The target was an FHA domain-containing protein: MAARRGASDDFSSEDAAPASGKHLDPTRAGSVKFGLEEAEESGDHAFHEIVTDIFRIGRDPESNLVLKNDTKTSRRHASIKRQGIRYILQDEGSSNGTLVNGAKITGPVDLKIGDTVTIGSREFKFTRNS

The starting antibody Fv, numbered sequentially along each chain, was: VH: QVQLQQSGAELARPGASVKLSCKASGYTFTNNYMNWVKQRTGQGLEWIGEINPKDGYTYYNEKFKGKATLTADKSSSTAYMQLSSLTSEDSAVYFCTRKQQPTEIFNGPRFYWGQGTLVTVSA VL: QAVVTQESALTTSPGETVTLTCRSSTGAITTSDNLNWVQEKPDHLFTGLIGGTTYRIPGVPARFSGSLIGDKAALTITGAQTEDEAIYFCALDYMDEWVFGGGTKLTVL

A model of the two together, with the target as the first chain:
Amino acid sequence: MAARRGASDDFSSEDAAPASGKHLDPTRAGSVKFGLEEAEESGDHAFHEIVTDIFRIGRDPESNLVLKNDTKTSRRHASIKRQGIRYILQDEGSSNGTLVNGAKITGPVDLKIGDTVTIGSREFKFTRNS
Amino acid sequence: QVQLQQSGAELARPGASVKLSCKASGYTFTNNYMNWVKQRTGQGLEWIGEINPKDGYTYYNEKFKGKATLTADKSSSTAYMQLSSLTSEDSAVYFCTRKQQPTEIFNGPRFYWGQGTLVTVSA
Amino acid sequence: QAVVTQESALTTSPGETVTLTCRSSTGAITTSDNLNWVQEKPDHLFTGLIGGTTYRIPGVPARFSGSLIGDKAALTITGAQTEDEAIYFCALDYMDEWVFGGGTKLTVL
């Protein structure tokens, strides 16, 4: 079992909501979105919403989250399976491993809000649309 | 103990196909990619491609697309490589090699090698 | 396109320490790179020695060690033995493709 650092299991909805501010509309009915948040070099944050039952991450252009030009990311690096209210992260045989809260995972991990996920040189936080 | 037992030497005519096998033991076959490597006499090593036995995903060195086809049988823990439309340039020793994934203890993958299969293509 | 370069040949004597190097055209090799060392003995006998640049594969004698020296990866044999006479390849993972060096022929006299 991969090492985990605590985060809340507070899942409420998988609805896709009409577009609004990423962090400013968490209370609107149907507006809750789960995804991976990443700080950009500009100081802004990118939010990559998990909208598919299997959310693939890697350099392969067919991935749902494409980490183009990251030499430390494998073509098929990791995936997140959405199972009801659970988001299950799995390493897909990557060369550099997938880290949760700084530890390489050795099997499927049930993501909790606030978990840090490292893929290649990129670091994400699993979160809801605050 | 990790072991990769490769099939015996092949003698083939130009234009034929051969299918090489690599039987794995000592680890969970579906947890690691299997890689294939070519060695011709007097030439170095060439990476051919890899297969994920879990779901059959393959990725090839461009040079070997159309020449090599990688498959895997989970029930027998055996990886296969078919070489098609053989020419004298395909005469070589071919190796399977297991790519063991990194863990918390070590960085980067490690490779365990099979004993090789000699393929000789002659008229 | 990555090119991996090794010494073509080195000679050492039993009991001596010898270091083989591996350089990449894509830049310095660092601890974040995935590089392997493999030994080829007569009749195409390949044995993995080092993975993850520095990690000795189980069963490999302790005289073999992997390290970084400047911009290059290094394989050091501390107290070389006559059976270490072999060809040594490094392999670099570049963009999910494995690139082999040309190999270093080590002679132990």

The structures and binding effects described here are plausible, but all were computed rather than measured.

## Design 1: Two tyrosines and an asparagine

Heavy-chain Tyr33, resting against target Gly93, became Leu, and heavy-chain Tyr59, against target Arg75, became Ile. Light-chain Asn34, hydrogen-bonded to target Asn96, became Asp.

Predicted binding was about the same, so the starting design remained the parent. All three new residues only grazed the target, but the binder shifted and found hydrogen bonds to target Asp60 and Ser95, which may have compensated.

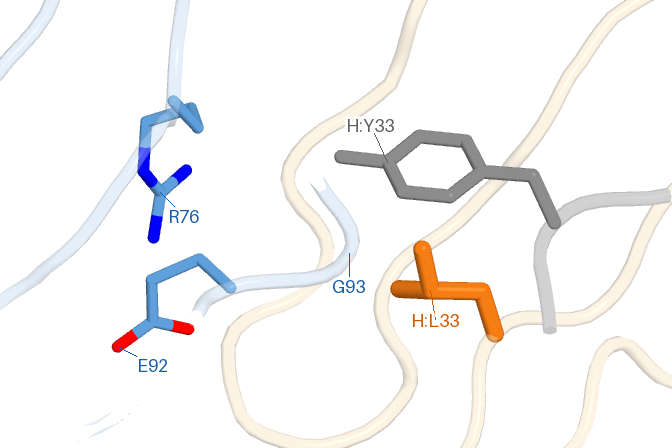
Heavy-chain Tyr33 to Leu near target Arg76, Glu92 and Gly93, with the old side chain gray, the new one orange and target residues blue. Here and below, any dashes link polar atoms that lie close in one sampled model; the text follows the consensus of the predictions, so the two can differ.

## Design 2: A pair of aspartates

Light-chain Asp96 to Tyr replaced a residue salt-bridged to target Arg59 and Arg75, and light-chain Asp93 to Asn altered a hydrogen-bond partner of target Ser95. Heavy-chain Asn52, which brushed target Glu92, became Leu.

Computed binding went down sharply, and the binder could not be placed reliably. Removing two negative charges near an arginine-rich patch was a likely cause.

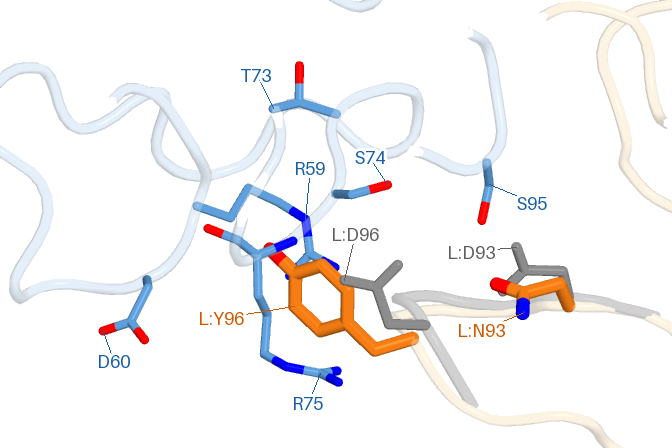
Light-chain Asp96 to Tyr and Asp93 to Asn, overlaid on the parent's pose near target Arg59, Arg75 and Ser95.

## Design 3: Charge in the third heavy-chain loop

The changes were heavy-chain Phe106 to Glu and Arg110 to Ala. The phenylalanine just reached target Lys104, while the arginine had no lasting contact.

Predicted binding was stronger, and this became the parent. Neither new residue held the target, but in a shifted pose light-chain Asp93 settled against target Ser95 and light-chain Tyr94 against target Thr71, while two heavy-chain residues lost contact. A more negative loop may have suited this positively charged site.

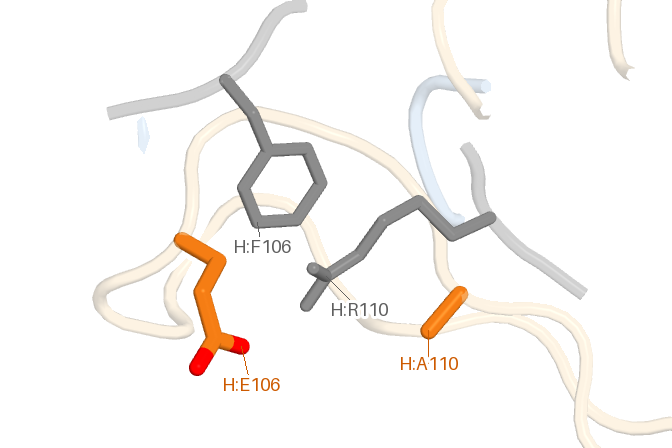
Heavy-chain Phe106 to Glu and Arg110 to Ala, with the old binder overlaid on the new pose.

## Design 4: Rings in and out

Heavy-chain Tyr59 to Trp and light-chain Tyr94 to Leu replaced residues lying against target Arg75 and Thr71, respectively. Light-chain Gly52, with no stable contact, became Pro.

Predicted binding was much weaker, with no dependable pose. The larger ring, lost packing or proline's rigid backbone could each have been responsible.

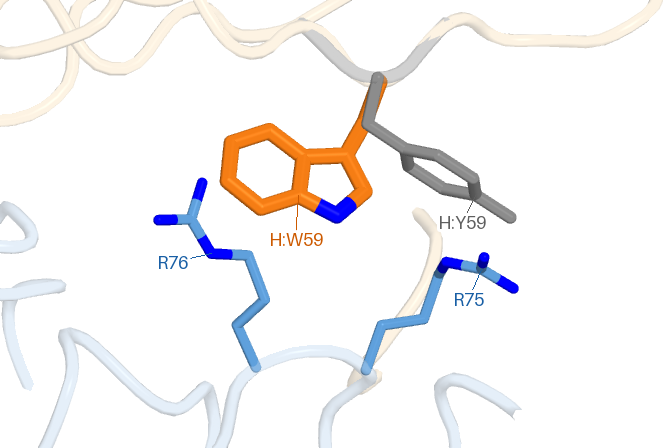
Heavy-chain Tyr59 to Trp, overlaid on the parent's pose beside target Arg75 and Arg76.

## Design 5: A charge reversal

Light-chain Asp96, which engaged target Arg59, Ser74 and Arg75, became Arg. Heavy-chain Tyr33, now skimming target Arg76 and Glu92, became Val, and heavy-chain Gln101, without a regular partner, became Asn.

Computed binding fell steeply, and no clear arrangement emerged. The two target arginines plausibly repelled a third placed beside them.

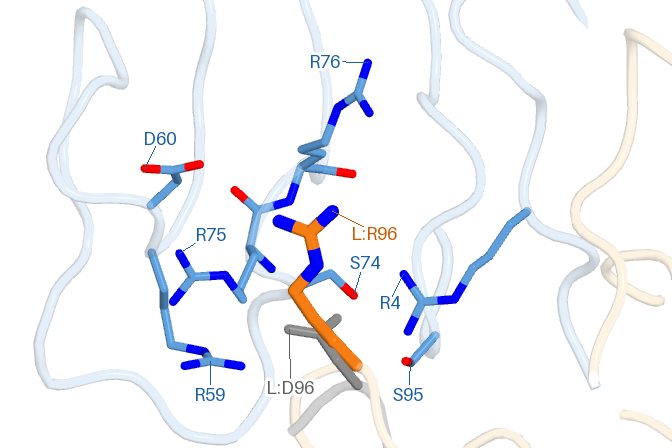
Light-chain Asp96 to Arg, overlaid on the parent's pose near target Arg59, Ser74 and Arg75.

## Design 6: Three new charges

Heavy-chain Tyr57, which leaned on target Arg76, became Arg. Light-chain Ser32, lightly touching target Lys72 and Asn96, became Glu, as did the unengaged light-chain Gly52.

The result was far weaker predicted binding and an uncertain pose. Repulsion from target Arg76 was one possible cause, though either glutamate may have contributed.

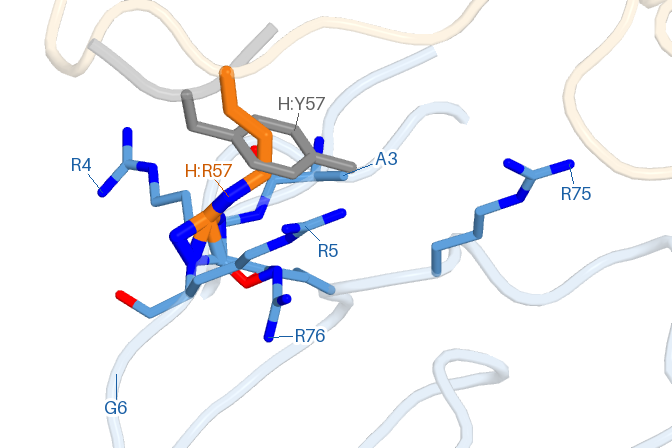
Heavy-chain Tyr57 to Arg near target Arg4, Arg5, Arg75 and Arg76.

## Design 7: Hydrophobic swaps

Light-chain Met95 to Leu replaced a residue that lay across target Arg59 and Thr71, its backbone hydrogen-bonded to the arginine. Heavy-chain Pro109, by now out of steady contact, became Val.

Computed binding went down. The valine met target Ser95, but the leucine kept only its packing against target Arg59, and neighboring light-chain contacts disappeared as the pose moved. Flexible methionine may have fitted better than branched leucine.

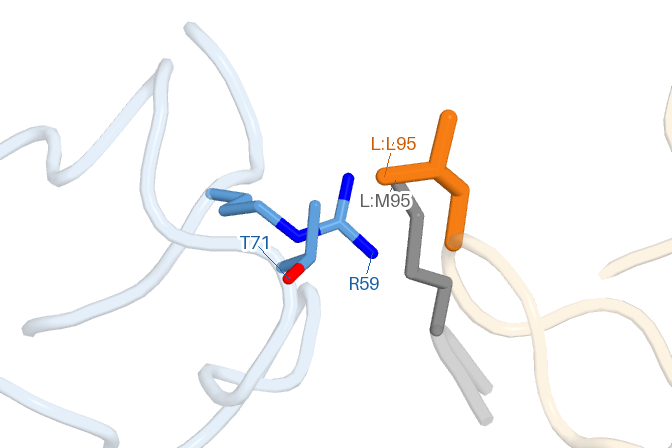
Light-chain Met95 to Leu beside target Arg59 and Thr71.

## Design 8: Redistributing bulk

Light-chain Asp96 to Gly removed the side chain paired with target Arg59. Heavy-chain Tyr57, against target Arg76, became Asn, and the unengaged heavy-chain Pro109 became Tyr.

Predicted binding weakened greatly, leaving no trustworthy pose. Every design lacking an acid at light-chain position 96 had now fared badly, suggesting that it mattered, although it was never changed alone.

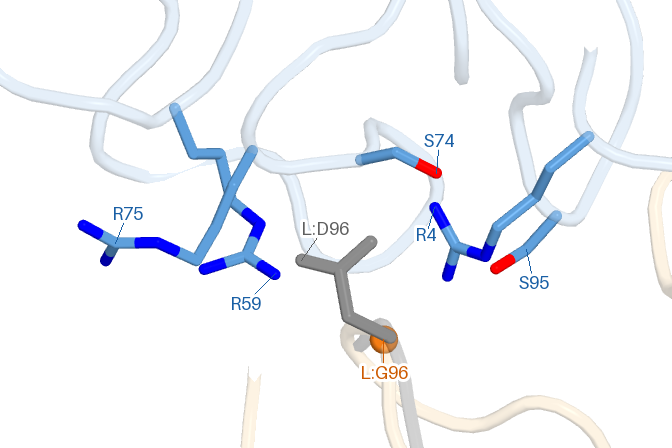
Light-chain Asp96 to Gly, overlaid on the parent's pose near target Arg59, Ser74 and Arg75.

## Design 9: Two tryptophans and a glutamate

Heavy-chain Asn52 and Lys99, neither in consistent contact, both became Trp. Heavy-chain Tyr57 to Glu replaced the ring beside target Arg76.

Computed binding dropped a long way, and the binder's position was unresolved. Glutamate can pair with arginine, but losing the ring or accommodating two bulky tryptophans may have outweighed any attraction.

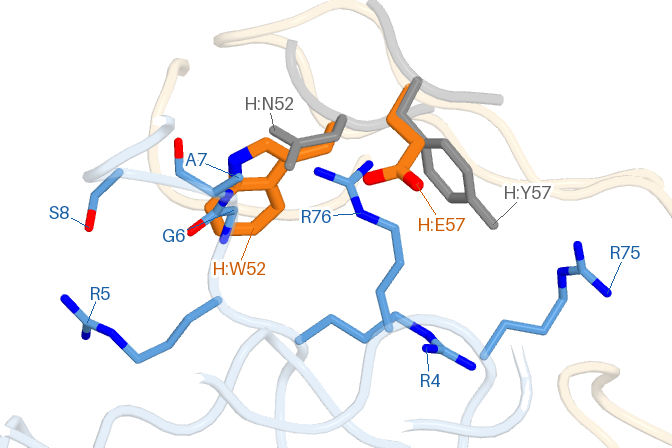
Heavy-chain Asn52 to Trp and Tyr57 to Glu, overlaid on the parent's pose near target Arg4, Arg75 and Arg76.

## Design 10: Lysine, arginine and proline

Heavy-chain Tyr33, at the edge of target Arg76 and Glu92, became Lys, and heavy-chain Lys54, with no regular partner, became Arg. Light-chain Asp93, hydrogen-bonded to target Ser95, became Pro.

Computed binding went up, making this the parent. The lysine hydrogen-bonded to the backbone of target Gly93, the proline nestled against target Ser95 and Asn96, and the arginine stayed free. As the pose shifted, light-chain Ser32 and Met95 gained hydrogen bonds to target Lys72 and Thr71, respectively. Together these gains seemingly outweighed the lost salt bridge between light-chain Asp96 and target Arg59.

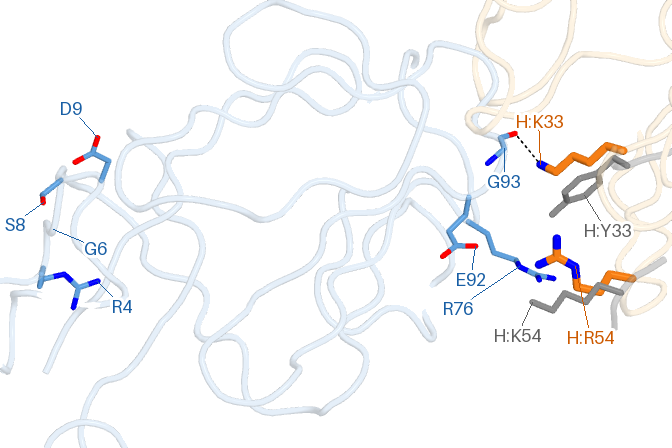
Heavy-chain Tyr33 to Lys and Lys54 to Arg, with target Arg76, Glu92 and Gly93.

## Design 11: Larger light-chain residues

Light-chain Asp96, hydrogen-bonded to target Ser74, Ser95 and the Arg75 backbone, became Glu. Light-chain Ser32, bonded to target Lys72, became Thr, and the unengaged light-chain Ala28 became Leu.

Predicted binding hardly moved, and the parent stayed. The glutamate formed salt bridges with target Arg59 and Arg75, while threonine and leucine merely brushed target Lys72. Either acid appeared acceptable, though gains and losses may have cancelled.

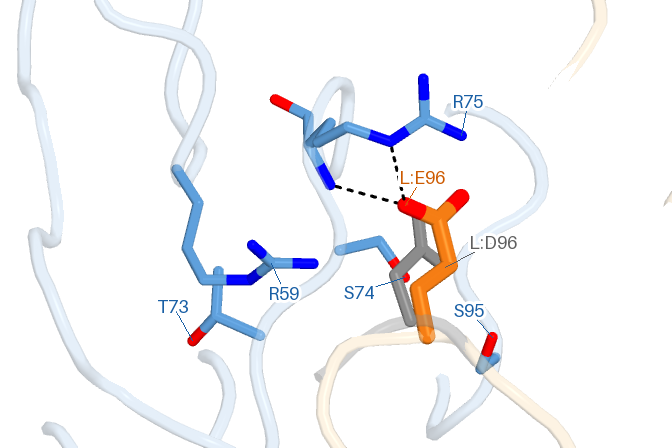
Light-chain Asp96 to Glu among target Arg59, Ser74, Arg75 and Ser95.

## Design 12: Valine, histidine and glutamine

Heavy-chain Tyr57, hydrogen-bonded to target Arg75 and resting on Arg76, became Val. Light-chain Asp33, salt-bridged to target Lys72, became His, and light-chain Asn34, bonded to target Ser95 and Asn96, became Gln.

Predicted binding was far weaker. All three still touched the target, but the salt bridge and the hydrogen bonds to target Arg75 and Ser95 were gone. Packing apparently could not replace those polar contacts.

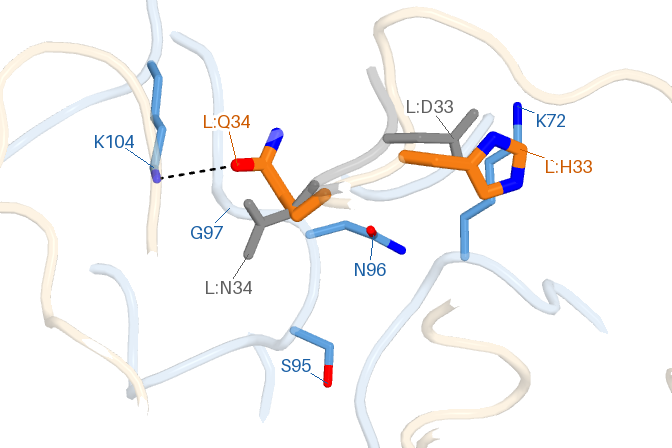
Light-chain Asn34 to Gln and Asp33 to His near target Lys72, Ser95 and Asn96.

## Design 13: Two asparagines and a proline

Light-chain Asn34, the partner of target Ser95 and Asn96, this time became Ser. Heavy-chain Asn107 to Gly and Pro109 to Val altered residues without lasting contacts.

Computed binding rose, and this became the parent. The serine kept both hydrogen bonds and added one to target Lys104, while the glycine and valine made only glancing contact. Heavy-chain Gln101 gained hydrogen bonds to target Asp91 and the Ser94 backbone, and heavy-chain Lys33 gained one to the backbone of target Glu92. A more flexible heavy-chain loop may have allowed this closer fit.

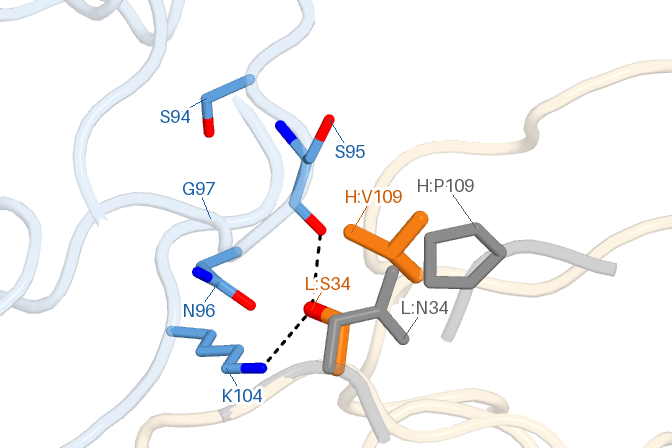
Light-chain Asn34 to Ser and heavy-chain Pro109 to Val near target Ser95, Asn96 and Lys104.

## Design 14: Three consecutive residues

The heavy-chain changes were Thr103 to Ser, Glu104 to Leu and Ile105 to Thr. The first two positions had grazed target Thr106, and the third had no steady partner.

Predicted binding came out weaker. Heavy-chain Gln101 lost its bond to target Asp91, and both heavy-chain Pro102 and light-chain Ser34 lost contacts with target Lys104. The original stretch may have helped position those residues.

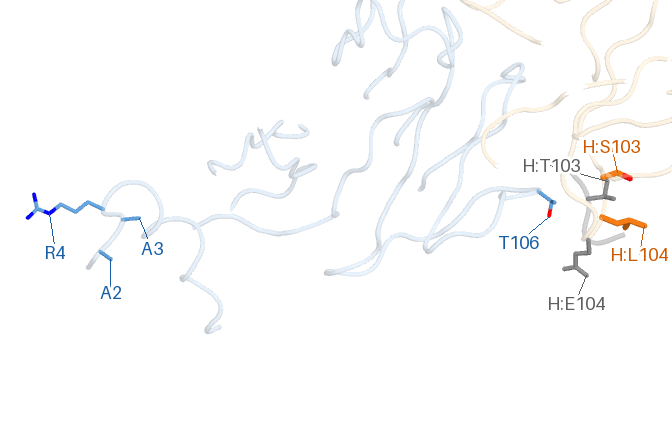
Heavy-chain Glu104 to Leu and Thr103 to Ser near target Arg4 and Thr106.

## Design 15: Two added acids

Light-chain Ser32, now only skimming target Lys72 and Asn96, became Asp. The unengaged heavy-chain Gln100 became Glu, and heavy-chain Thr103, brushing target Thr106, became Ser.

Computed binding went down markedly. Contacts at the changed positions looked much the same, yet heavy-chain Gln101 lost its hold on target Asp91, Gly93 and Ser94. The effect was perhaps indirect.

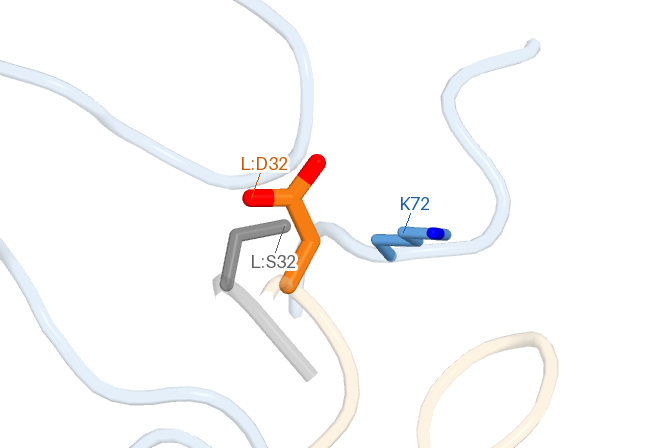
Light-chain Ser32 to Asp beside target Lys72.

## Design 16: Earlier changes recombined

Heavy-chain Thr103 to Ser and Glu104 to Leu, both at the fringe of target Thr106, accompanied light-chain Ser32 to Asp near target Lys72 and Asn96.

Predicted binding was again much weaker. The aspartate formed no salt bridge, and heavy-chain contacts with target Asp91, Glu92 and Lys104 were lost. Every design with an acid at light-chain position 32 did poorly, but the local contacts did not explain why.

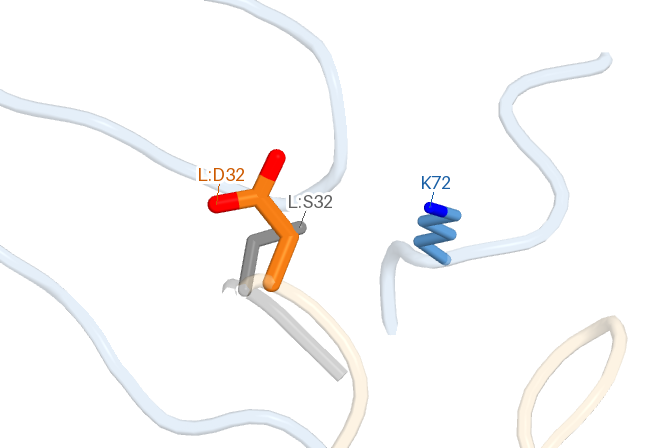
Light-chain Ser32 to Asp, shown with target Lys72.

## What the target wants

Design 13 was the best overall, with far stronger predicted binding than the start and a moderately confident interface. It carried heavy-chain Tyr33 to Lys, Lys54 to Arg, Phe106 to Glu, Asn107 to Gly, Pro109 to Val and Arg110 to Ala, plus light-chain Asn34 to Ser and Asp93 to Pro.

Its sequence was: VH: QVQLQQSGAELARPGASVKLSCKASGYTFTNNKMNWVKQRTGQGLEWIGEINPRDGYTYYNEKFKGKATLTADKSSSTAYMQLSSLTSEDSAVYFCTRKQQPTEIEGGVAFYWGQGTLVTVSA VL: QAVVTQESALTTSPGETVTLTCRSSTGAITTSDSLNWVQEKPDHLFTGLIGGTTYRIPGVPARFSGSLIGDKAALTITGAQTEDEAIYFCALPYMDEWVFGGGTKLTVL

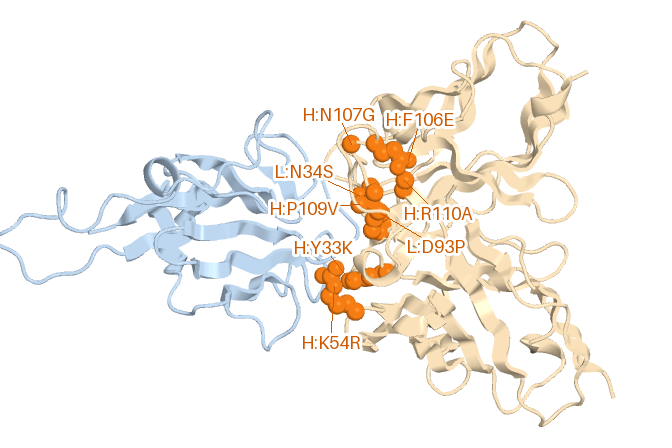
The final complex, with the target pale blue, the binder pale orange and side chains that differ from the start as orange spheres.

Changes always came in groups, so preferences at single positions are inferences. Around the target's basic residues, the predictions favored an acid at light-chain position 96 near target Ser74 and Arg75, light-chain Asp33 against target Lys72, and flexible light-chain Met95 across target Arg59 and Thr71. Heavy-chain Asp55, Tyr57 and Tyr59 supplied charge and aromatic packing for target Arg75 and Arg76.

Along the target's stretch from Asp91 to Asn96, they favored hydrogen-bonding side chains, often reaching its backbone: heavy-chain Lys33, Lys99 and Gln101, and a small light-chain Ser34. Light-chain Pro93 and Trp98 added packing against target Ser95.

The predictions argued against removing the acid at light-chain position 96, adding one at light-chain position 32, or replacing heavy-chain Tyr57. They also suggested care with heavy-chain residues 103 to 105, which made little contact themselves but seemed to support the residues that did.